The target is ribosomal RNA-processing protein 4 (Rrp4) from Theileria, a subunit of the RNA exosome, the complex that trims and degrades RNA in the cell; the sequence below may cover only one domain of it. Everything here about structure or binding is calculated, and none of it has been measured.

Target sequence: MGDSHLVLPGDVVSSDASYLLQGHGTHVTRNELKATYSGLVKHVNQLVYVEPFSGKYMGQIGDIVIGIVENIQGNKWFLDVNSVERAHLSILQVNTQELANRRKIDEDIYEMSNLFRVKDIISSEVQRISPSGTIILQTRTSKYGKLDNGILVVVRPNLVMRQVKHIYDMECGVRVIMGCNGYIWLTTWRTSDRDKTLSIGSFSPSAKTDLIKKVCIVRNILLMFSSNLIKLNFDLINRAFSIYSRLFPGKYNIDKLMERSLLSHLRA

The site is built mostly from loops. One stretch near the start of the target holds Leu6, Leu8, Pro9 and Asp11. A second runs from Pro52 to Met58 and includes Phe53, Gly55 and Lys56. Around these lie His24 and Gly25, Thr36 to Ser38, Val84 and Glu85, Arg156, and Ser226, Ser227 and Leu229. The surface is thus a mix of greasy patches, exposed backbone and a few charges of both signs.

The binder is a minibinder of 80 residues.

Starting design: MAKRKRYVPIAVFIYSEEEIEMLKDKIAERGYRIIGRVKKIPKKMRENADKLNENNPGMEEAIKRSKLYVVLEKEVDENE

Folding the sequences together gives this model.
């Protein structure tokens, strides 16, 4: 099971600090590595650090994130990307095919809401982090952009691996688009169109009720993993879905008894 | 004179009160109790976060990413 190592201040992270690189949130005392604040223990080779427990996203260049448009000011959309720092997307950083006239300044300002509106869900990439910590996004490739016909699921960012493949097509017909910021888009997909003009997310108006229930099941599984501090792993999500379908045919909710049963089977 | 009990306090930084529910089992496992209410991180603590960071690298970031804190205590042997 992909349980995360949660620590409180003073907890022993490693009883032998030899050959470990001490990272943030750790302190060496008597060759033991101890946590100095609460959080999740992370390992990068020999580097050991504690990622703060706070559920907010810390931006890094190249991260794929999902954001919610909060407002439009000037030539920028300001997005909620689940971070303490501000995030924005400039019209200059959008795929330019819709802007082929190359008039990105005056005319395009009047058309900002024609591209993305407040409350739109946007898949984007972190282009850079300003000196003030502001997250600067881009959607210049066809991989990114507005997400439609799906649902947004919010999980803890610390449970999502950076550099993980961010689009997963489940055999049951659910597509999972993972933002490094803990925002996850769930929609449907079709196997016949796998020849790589992959649109970001589509919730077909003709989607069958059965498929929508499967989306709900995956949503509830993700929320269950997040509340139990379980690292997100595509294999684990698939296993949980398979077990759920076997144990609770016809259902799509997860109550406390179902959660305990599902977790018990996953840990077996 | 009654024997006194000693308590070891720690502060845990969080963003929202819902995060306490996620910590409850770990808090109990370590023998801690939540003392008092969840509190906002004081302005002075934020202003002094760089000093805390000198002795505990990463602490400034942990405070910056948080809004609230809670104090935990556990009883320790009075012989210590």
């Amino acid at each position: 099971m992909g349980d995360s190592h949660l620590v409180l201040p003073g907890d022993v992270v490693s009883s032998d600090a030899s050959y470990l690189l001490q990272g943030h949130g750790t302190h060496v005392t008597r060759n033991e590595l101890k946590a100095t604040y609460s959080g999740l223990v992370k390992h990068v080779n020999q580097l050991v650090y504690v990622e703060p427990f706070s559920g907010k996203y810390m931006g890094q260049i190249g991260d794929i994130v999902i954001g919610i448009v909060e407002n439009i000011q000037g030539n920028k959309w300001f997005l909620d990307v689940n971070s303490v720092e501000r995030a924005h997307l400039s019209i200059l950083q959008v795929n330019t095919q819709e802007l082929a006239n190359r008039r990105k300044i005056d005319e395009d300002i009047y058309e900002m809401s024609n591209l993305f509106r407040v409350k739109d869900i946007i898949s984007s990439e972190v282009q850079r982090i300003s000196p003030s910590g502001t997250i600067i996004l881009q959607t210049r490739t066809s991989k990114y952009g507005k997400l439609d016909n799906g649902i947004l699921v919010v999980v803890r960012p610390n449970l999502v691996m950076r550099q993980v493949k961010h689009i997963y097509d489940m055999e049951c017909g659910v597509r999972v688009i993972m933002g490094c910021n803990g925002y996850i888009w769930l929609t449907t997909w079709r196997t016949s169109d796998r020849d790589k003009t992959l649109s970001i997310g589509s919730f077909s108006p003709s989607a069958k009720t059965d498929l929508i229930k499967k989306v709900c099941i995956v949503r509830n599984i993700l929320l269950m993993f997040s509340s139990n501090l379980i690292k997100l792993n595509f294999d684990l999500i698939n296993r949980a879905f398979s077990i759920y379908s076997r144990l609770f045919p016809g259902k799509y909710n997860i109550d406390k008894l179902m959660e305990r049963s599902l977790l018990s089977h996953l840990r077996a | 004179m009654a024997k006194r009990k000693r308590y070891v306090p720690i502060a845990v930084f969080i963003y929202s009160e819902e995060e306490i529910e996620m910590l409850k089992d770990k808090i109990a496992e370590r023998g801690y109790r939540i003392i008092g209410r969840v509190k906002k991180i004081p302005k002075k603590m934020r202003e002094n976060a760089d000093k805390l960071n000198e002795n505990n690298p990463g602490m400034e970031e942990a405070i910056k990413r948080s809004k609230l804190y809670v104090v935990l205590e556990k009883e320790v042997d009075e012989n210590e």

In its modelled complex, binder helix 1 lies along Leu6, Leu8 and Phe53, with Glu19 pairing with the target's Arg156 and Arg30 with its Asp11. Binder helix 3 covers Tyr37, Pro52 and Met58, and the loop before it reaches Gly25 and Thr36. Each design below is compared with the parent, the best design so far.

Design 1: p.Arg30Glu

This design changes Arg30, on binder helix 1, to glutamate. The mutation is predicted to be strongly deleterious, and the parent stays as it is. In the parent, Arg30 packs against the target's Leu8 and Asp11 and forms a salt bridge with Asp11. The model of the new complex is not reliable enough to show where Glu30 goes. The likely reason for the drop is charge: glutamate puts a negative group where the target already has one, so attraction probably turns into repulsion.

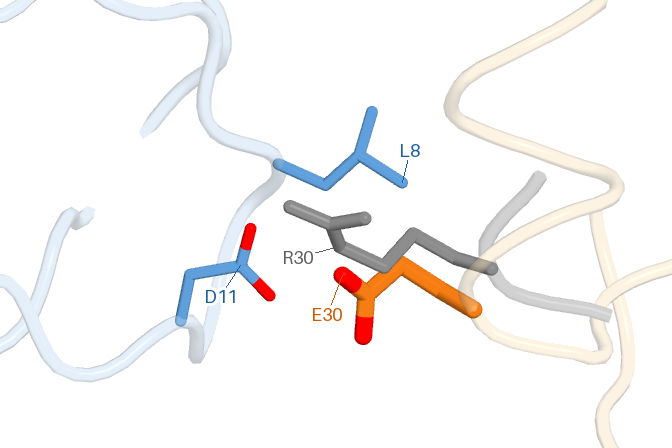
Close-up of p.Arg30Glu beside the target's Leu8 and Asp11, with the old side chain in gray, the new one in orange and target residues in blue. Only one of the repeated predictions is pictured each time, with dashes for its possible hydrogen bonds; the description keeps to bonds found in a majority of the models.

Design 2: p.Tyr15Lys + p.Lys26Arg + p.Glu61Leu

Three mutations come together here, in a loop, on helix 1 and on helix 3 of the binder. The design is a much poorer predicted binder than the parent, which is kept. In the parent, Tyr15 packs on the target's Lys56, Lys26 packs on Leu6 and Leu8 while its side chain hydrogen-bonds to the backbone of Leu6, and Glu61 packs on Met58. No trustworthy pose shows what replaces these contacts. Lysine at 15 would bring a positive charge towards Lys56, which may hurt, but the three mutations are not separated and none can be blamed alone.

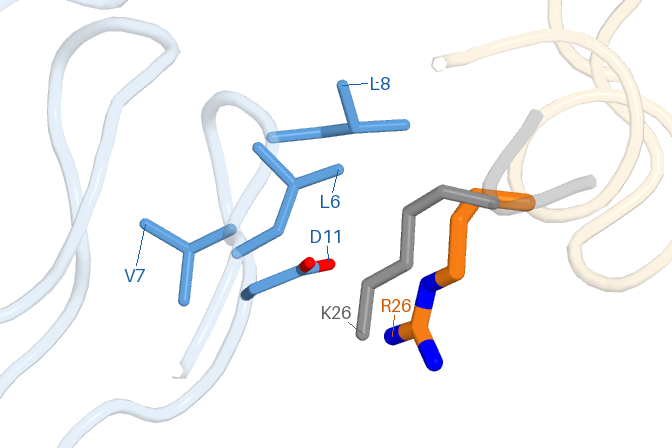
Close-up of p.Lys26Arg, laid onto the earlier design's pose, near the target's Leu6, Leu8 and Asp11.

Design 3: p.Ile34Arg

Here Ile34, in a binder loop, becomes arginine. The design is a better predicted binder than its parent and becomes the new parent. Neither the isoleucine nor the arginine has a steady contact with the target, so the contacts do not explain the gain. One possibility is that a charged side chain simply suits a loop position away from the interface better than a greasy one.

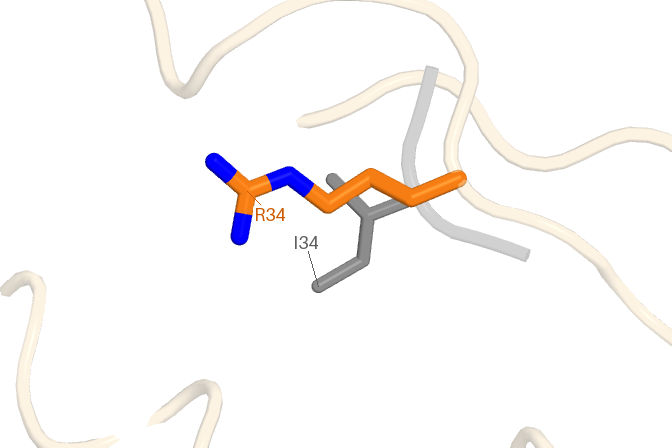
Close-up of p.Ile34Arg, with no target residue close enough to be drawn.

Design 4: p.Ala62Val

This mutation enlarges a small side chain on binder helix 3. It is predicted to weaken binding by a large margin, so Ala62 remains in the parent. The contacts give little warning of this: alanine and valine both pack on the target's Tyr37 and Pro52, and the binder's Pro57 even gains packing on His24. Valine's extra bulk may fit poorly against this parent, but the model does not show a clear cause.

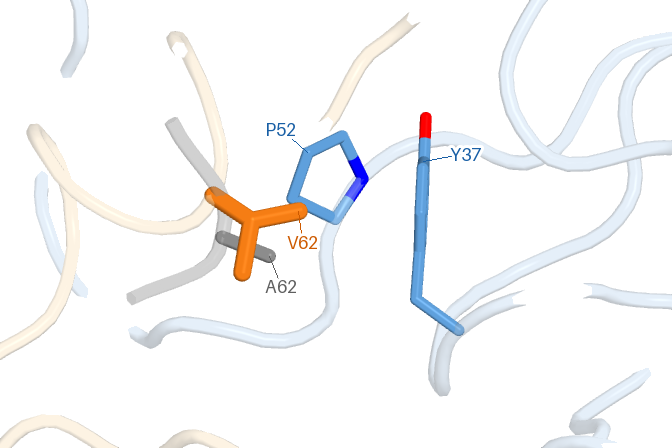
Close-up of p.Ala62Val against the target's Tyr37 and Pro52.

Design 5: p.Glu61Ala

Glu61, also on binder helix 3, is cut back to alanine. The result is a poorer predicted binder, though the loss is not among the large ones, and the parent is unchanged. Glu61 packs on the target's Met58 but sits near Glu85, which carries the same charge. Alanine removes that unfavorable pairing, yet it hardly reaches Met58. The lost packing probably costs more than the relief from like charges returns.

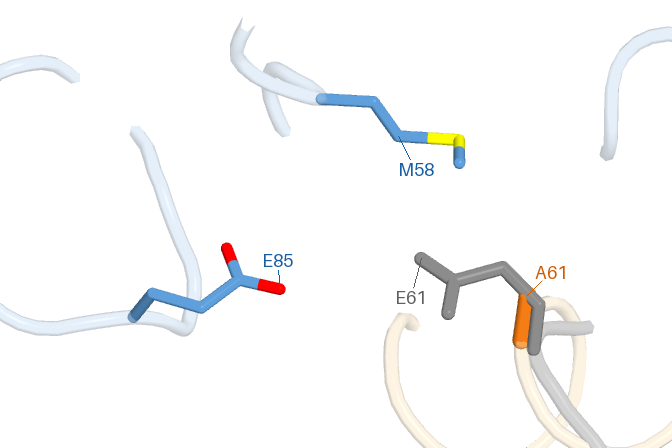
Close-up of p.Glu61Ala near the target's Met58 and Glu85.

Design 6: p.Leu23Phe

On binder helix 1, Leu23 is exchanged for the larger, aromatic phenylalanine. The mutation is predicted to be strongly deleterious, and the parent keeps its leucine. Leu23 packs on the target's Leu6 and Phe53, in one of the greasy parts of the site. The pose with Phe23 is too uncertain to read, so its new contacts are unknown. Both side chains are hydrophobic, which makes size the more likely problem.

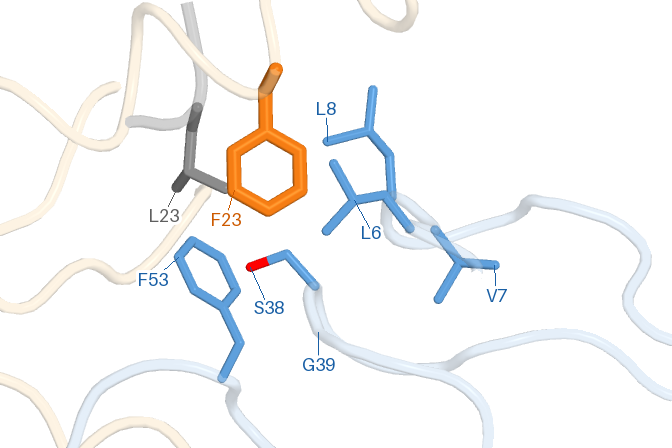
Close-up of p.Leu23Phe by the target's Leu6, Leu8 and Phe53.

Design 7: p.Phe13Tyr + p.Lys26Leu + p.Arg65Gln

This design combines mutations on strand 1, helix 1 and helix 3 of the binder. Together they make a much poorer predicted binder, and the parent stands. In the parent, Phe13 only grazes the target's Ser38. Lys26 packs on Leu6 and Leu8 and bonds through its side chain to the backbone of Leu6. Arg65 packs on Met58, its side chain bonds to the backbone of Tyr57, and its own backbone bonds to Ser54. The new pose is unreliable. Leucine at 26 cannot make a side-chain hydrogen bond, a plausible part of the loss, but the share of each mutation is unknown.

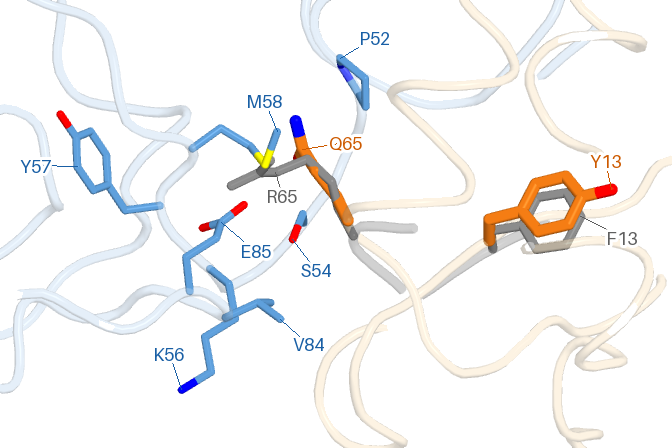
Close-up of p.Arg65Gln and p.Phe13Tyr, with the target's Ser54, Tyr57 and Met58 among the residues drawn.

Design 8: p.Ile10Leu

Ile10, on binder strand 1, changes to leucine, a side chain of the same size but different shape. Binding is predicted to weaken greatly, and the parent is retained. Both residues pack on the target's Pro9, so the direct contact survives. The differences lie elsewhere: Glu19 loses its salt bridge with Arg156 and its hydrogen bond to the backbone of Gly55, and Pro57 loses its backbone bond with Gly25. Glu18 pairs with Arg156 instead, and Leu23 gains packing on Leu8 and Ser38. The shape change probably shifts how the binder sits, at the expense of established polar contacts.

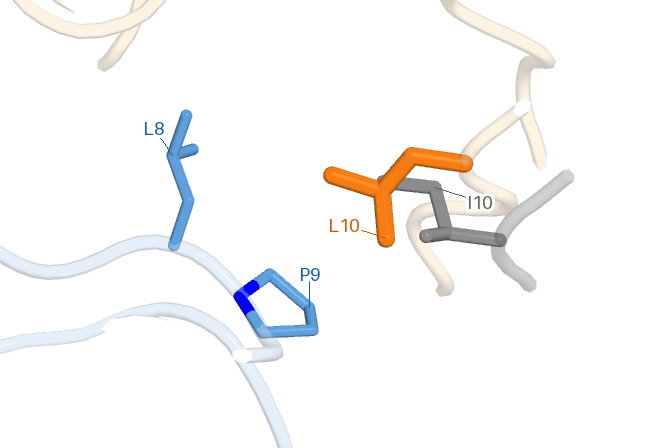
Close-up of p.Ile10Leu at the target's Leu8 and Pro9.

Design 9: p.Gly58Ile

The loop residue Gly58, just before binder helix 3, becomes isoleucine. This is a far poorer predicted binder than the parent, which carries on unchanged. Gly58 has only slight contact with the target's His24 and Tyr37, and the model with Ile58 is not dependable. A branched side chain in place of none at all probably crowds this close-fitting spot.

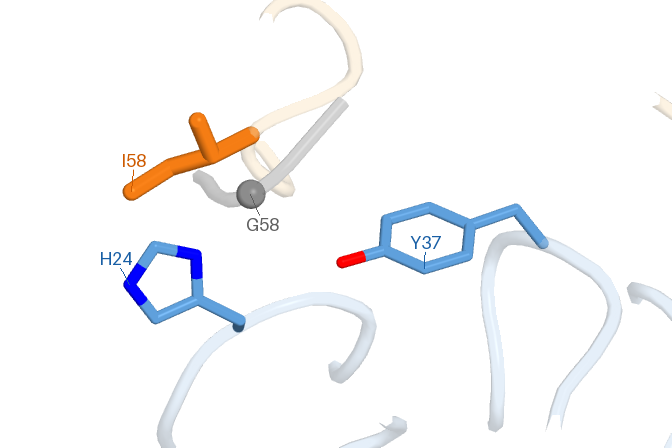
Close-up of p.Gly58Ile facing the target's His24 and Tyr37.

Design 10: p.Ile10Tyr + p.Leu23Ile + p.Arg65Gln

Three mutations again act at once, on strand 1, helix 1 and helix 3 of the binder. The combination is predicted to be strongly deleterious, leaving the parent in place. The parent's Ile10 packs on the target's Pro9, Leu23 on Leu6 and Phe53, and Arg65 on Met58, with hydrogen bonds to Ser54 and to the backbone of Tyr57. How the replacements sit cannot be read from the uncertain pose. Three contact positions are disturbed together, so the loss cannot be assigned to any one of them.

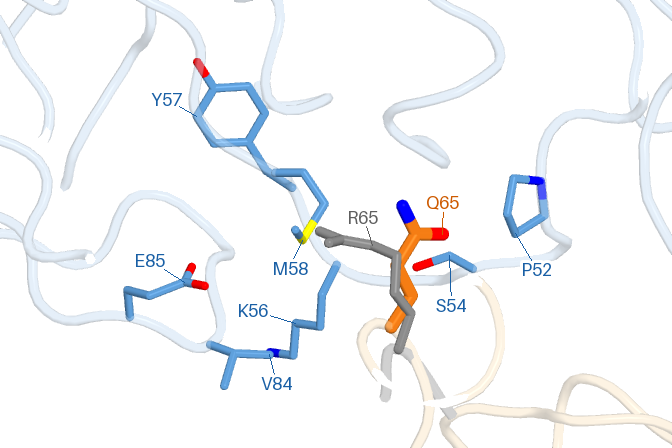
Close-up of p.Arg65Gln around the target's Ser54, Tyr57 and Met58.

Design 11: p.Arg65Ile

Arg65, on binder helix 3, is replaced by isoleucine, with nothing else altered. The mutation is predicted to be beneficial, and the design becomes the parent. The arginine's side-chain bond to the backbone of the target's Tyr57 disappears. Ile65 still packs on Met58 and adds Pro52 and Ser54, while the bond from its own backbone to Ser54 remains. Glu19 also gains packing on Ser54. Greasy contact seems to suit this patch better than the arginine's charge.

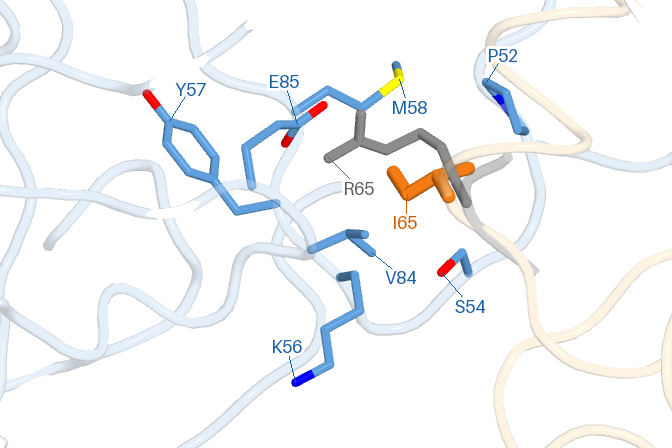
Close-up of p.Arg65Ile over the target's Pro52, Ser54 and Met58.

Design 12: p.Pro9His + p.Ala62Val + p.Ile65Tyr

This design joins a mutation on binder strand 1 to two on helix 3. The trio is predicted to strengthen binding, and all three mutations pass into the new parent. Position 9 has no steady target contact before or after, and Val62 packs on the target's Tyr37 and Pro52 just as Ala62 does. The visible change is at 65: Tyr65 gives up Pro52 and Ser54 packing but keeps Met58, adds Val84 and Glu85, and hydrogen-bonds to Glu85 through its side chain. Its backbone bond to Ser54 persists. Nearby, Lys64 gains packing on Val84 and Asn56 gains hydrogen bonds to Thr36, while Glu19 loses Ser54. Tyrosine's mix of aromatic surface and polar group plausibly helps, but the gain belongs to the set.

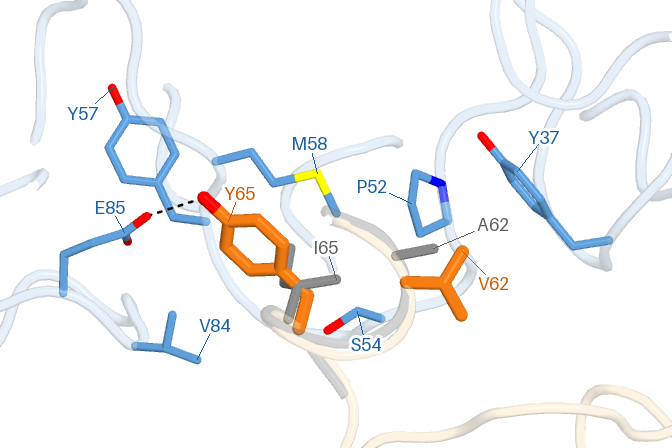
Close-up of p.Ile65Tyr and p.Ala62Val, with the target's Tyr37, Pro52, Met58 and Glu85 among the residues drawn.

Design 13: p.Leu23Phe

The leucine-to-phenylalanine mutation on binder helix 1 appears again, now in the newer parent. It makes a much poorer predicted binder here too, and Leu23 stays. This time the pose can be read: Phe23 keeps the target's Leu6 and Phe53 and also packs on Leu8 and Ser38. More contact does not bring a better prediction. The larger ring may be a strained fit, though the contacts alone do not prove it.

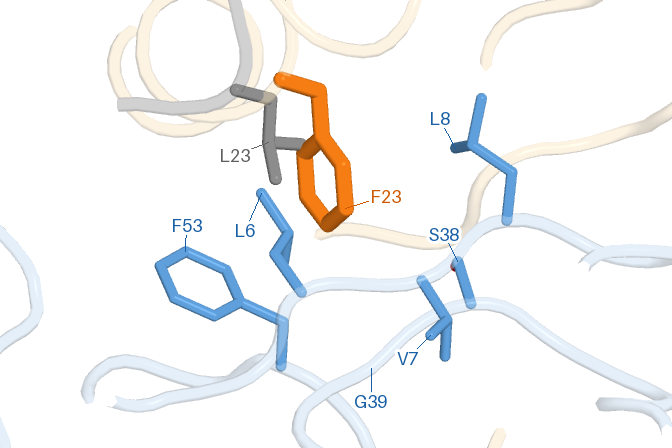
Close-up of p.Leu23Phe among the target's Leu6, Leu8, Ser38 and Phe53.

Design 14: p.Tyr65Lys

Tyr65, on binder helix 3, becomes lysine. The change is predicted to weaken binding substantially, and the parent holds on to its tyrosine. Lys65 still packs on the target's Met58 and keeps the backbone bond to Ser54, and its side chain finds the backbone of Lys56. In exchange, the packing on Val84 and Glu85 and the hydrogen bond to Glu85 are gone. The neighboring Lys64 also loses its packing on both residues and its salt bridge with Glu85. Losing the aromatic side chain and these Glu85 contacts is the likely cause.

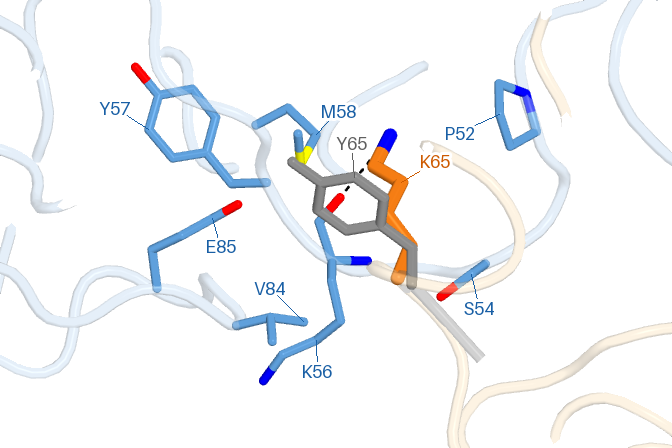
Close-up of p.Tyr65Lys near the target's Lys56, Met58, Val84 and Glu85.

Design 15: p.Tyr15Phe + p.Lys26Val + p.Met59Asn

A loop residue, one on helix 1 and one on helix 3 of the binder change together. The design is a far poorer predicted binder than the parent, which is not replaced. In the parent, Tyr15 packs on the target's Lys56, Lys26 packs on Leu6 and Leu8 and bonds to the backbone of Leu6, and Met59 packs on Tyr37. The new pose is not reliable. Valine lacks the lysine's charge and length, and asparagine is more polar than methionine, so either could contribute, but nothing here separates them.

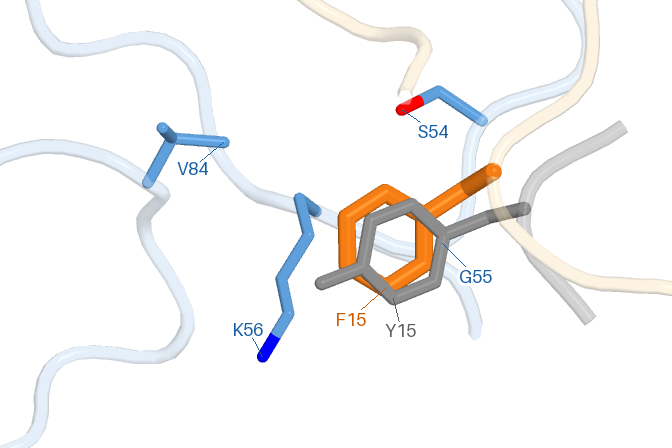
Close-up of p.Tyr15Phe by the target's Gly55 and Lys56.

The best design

The best design is the parent left standing after design 15. It differs from the start by p.Pro9His, p.Ile34Arg, p.Ala62Val and p.Arg65Tyr, and it is a far better predicted binder than the starting design, with a confidently modelled interface.

Final design: MAKRKRYVHIAVFIYSEEEIEMLKDKIAERGYRRIGRVKKIPKKMRENADKLNENNPGMEEVIKYSKLYVVLEKEVDENE

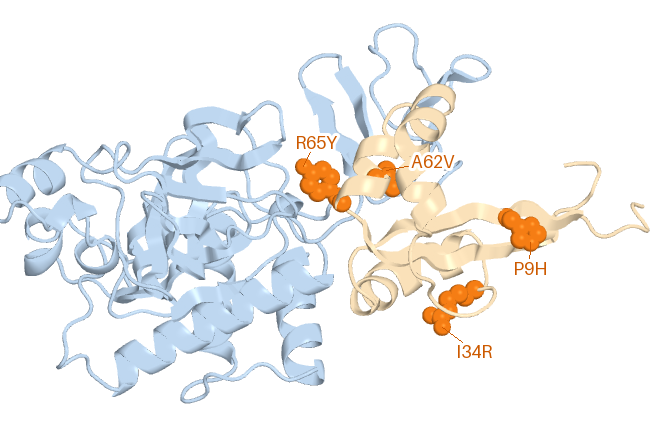
The whole final complex, with the target in pale blue, the binder in pale orange and the side chains that differ from the start as orange spheres.

What this target wants from a binder

The predictions favor a helix 1 that matches the target's greasy loops without overfilling them. Leucine at 23 suits Leu6 and Phe53, and phenylalanine there fares badly in two different parents. Arginine at 30 answers Asp11, where a negative charge is to be avoided. Lys26 appears worth keeping for its reach to Leu6 and Leu8, although its replacements are only seen in company. Isoleucine at 10 is favored over leucine, even though both touch Pro9.

On helix 3, position 65 does best with an aromatic side chain that can also hydrogen-bond, set against Met58, Val84 and Glu85. Isoleucine there is predicted to beat arginine, and lysine is a poor substitute for tyrosine. Glu61 is better kept than trimmed to alanine, and glycine at 58 better left without a side chain. Valine at 62 depends on its surroundings: it is harmful alone in an earlier parent, yet present in the best design. Away from the contacts, arginine at 34 helps for reasons the model does not show, and the separate effect of histidine at 9 remains unknown.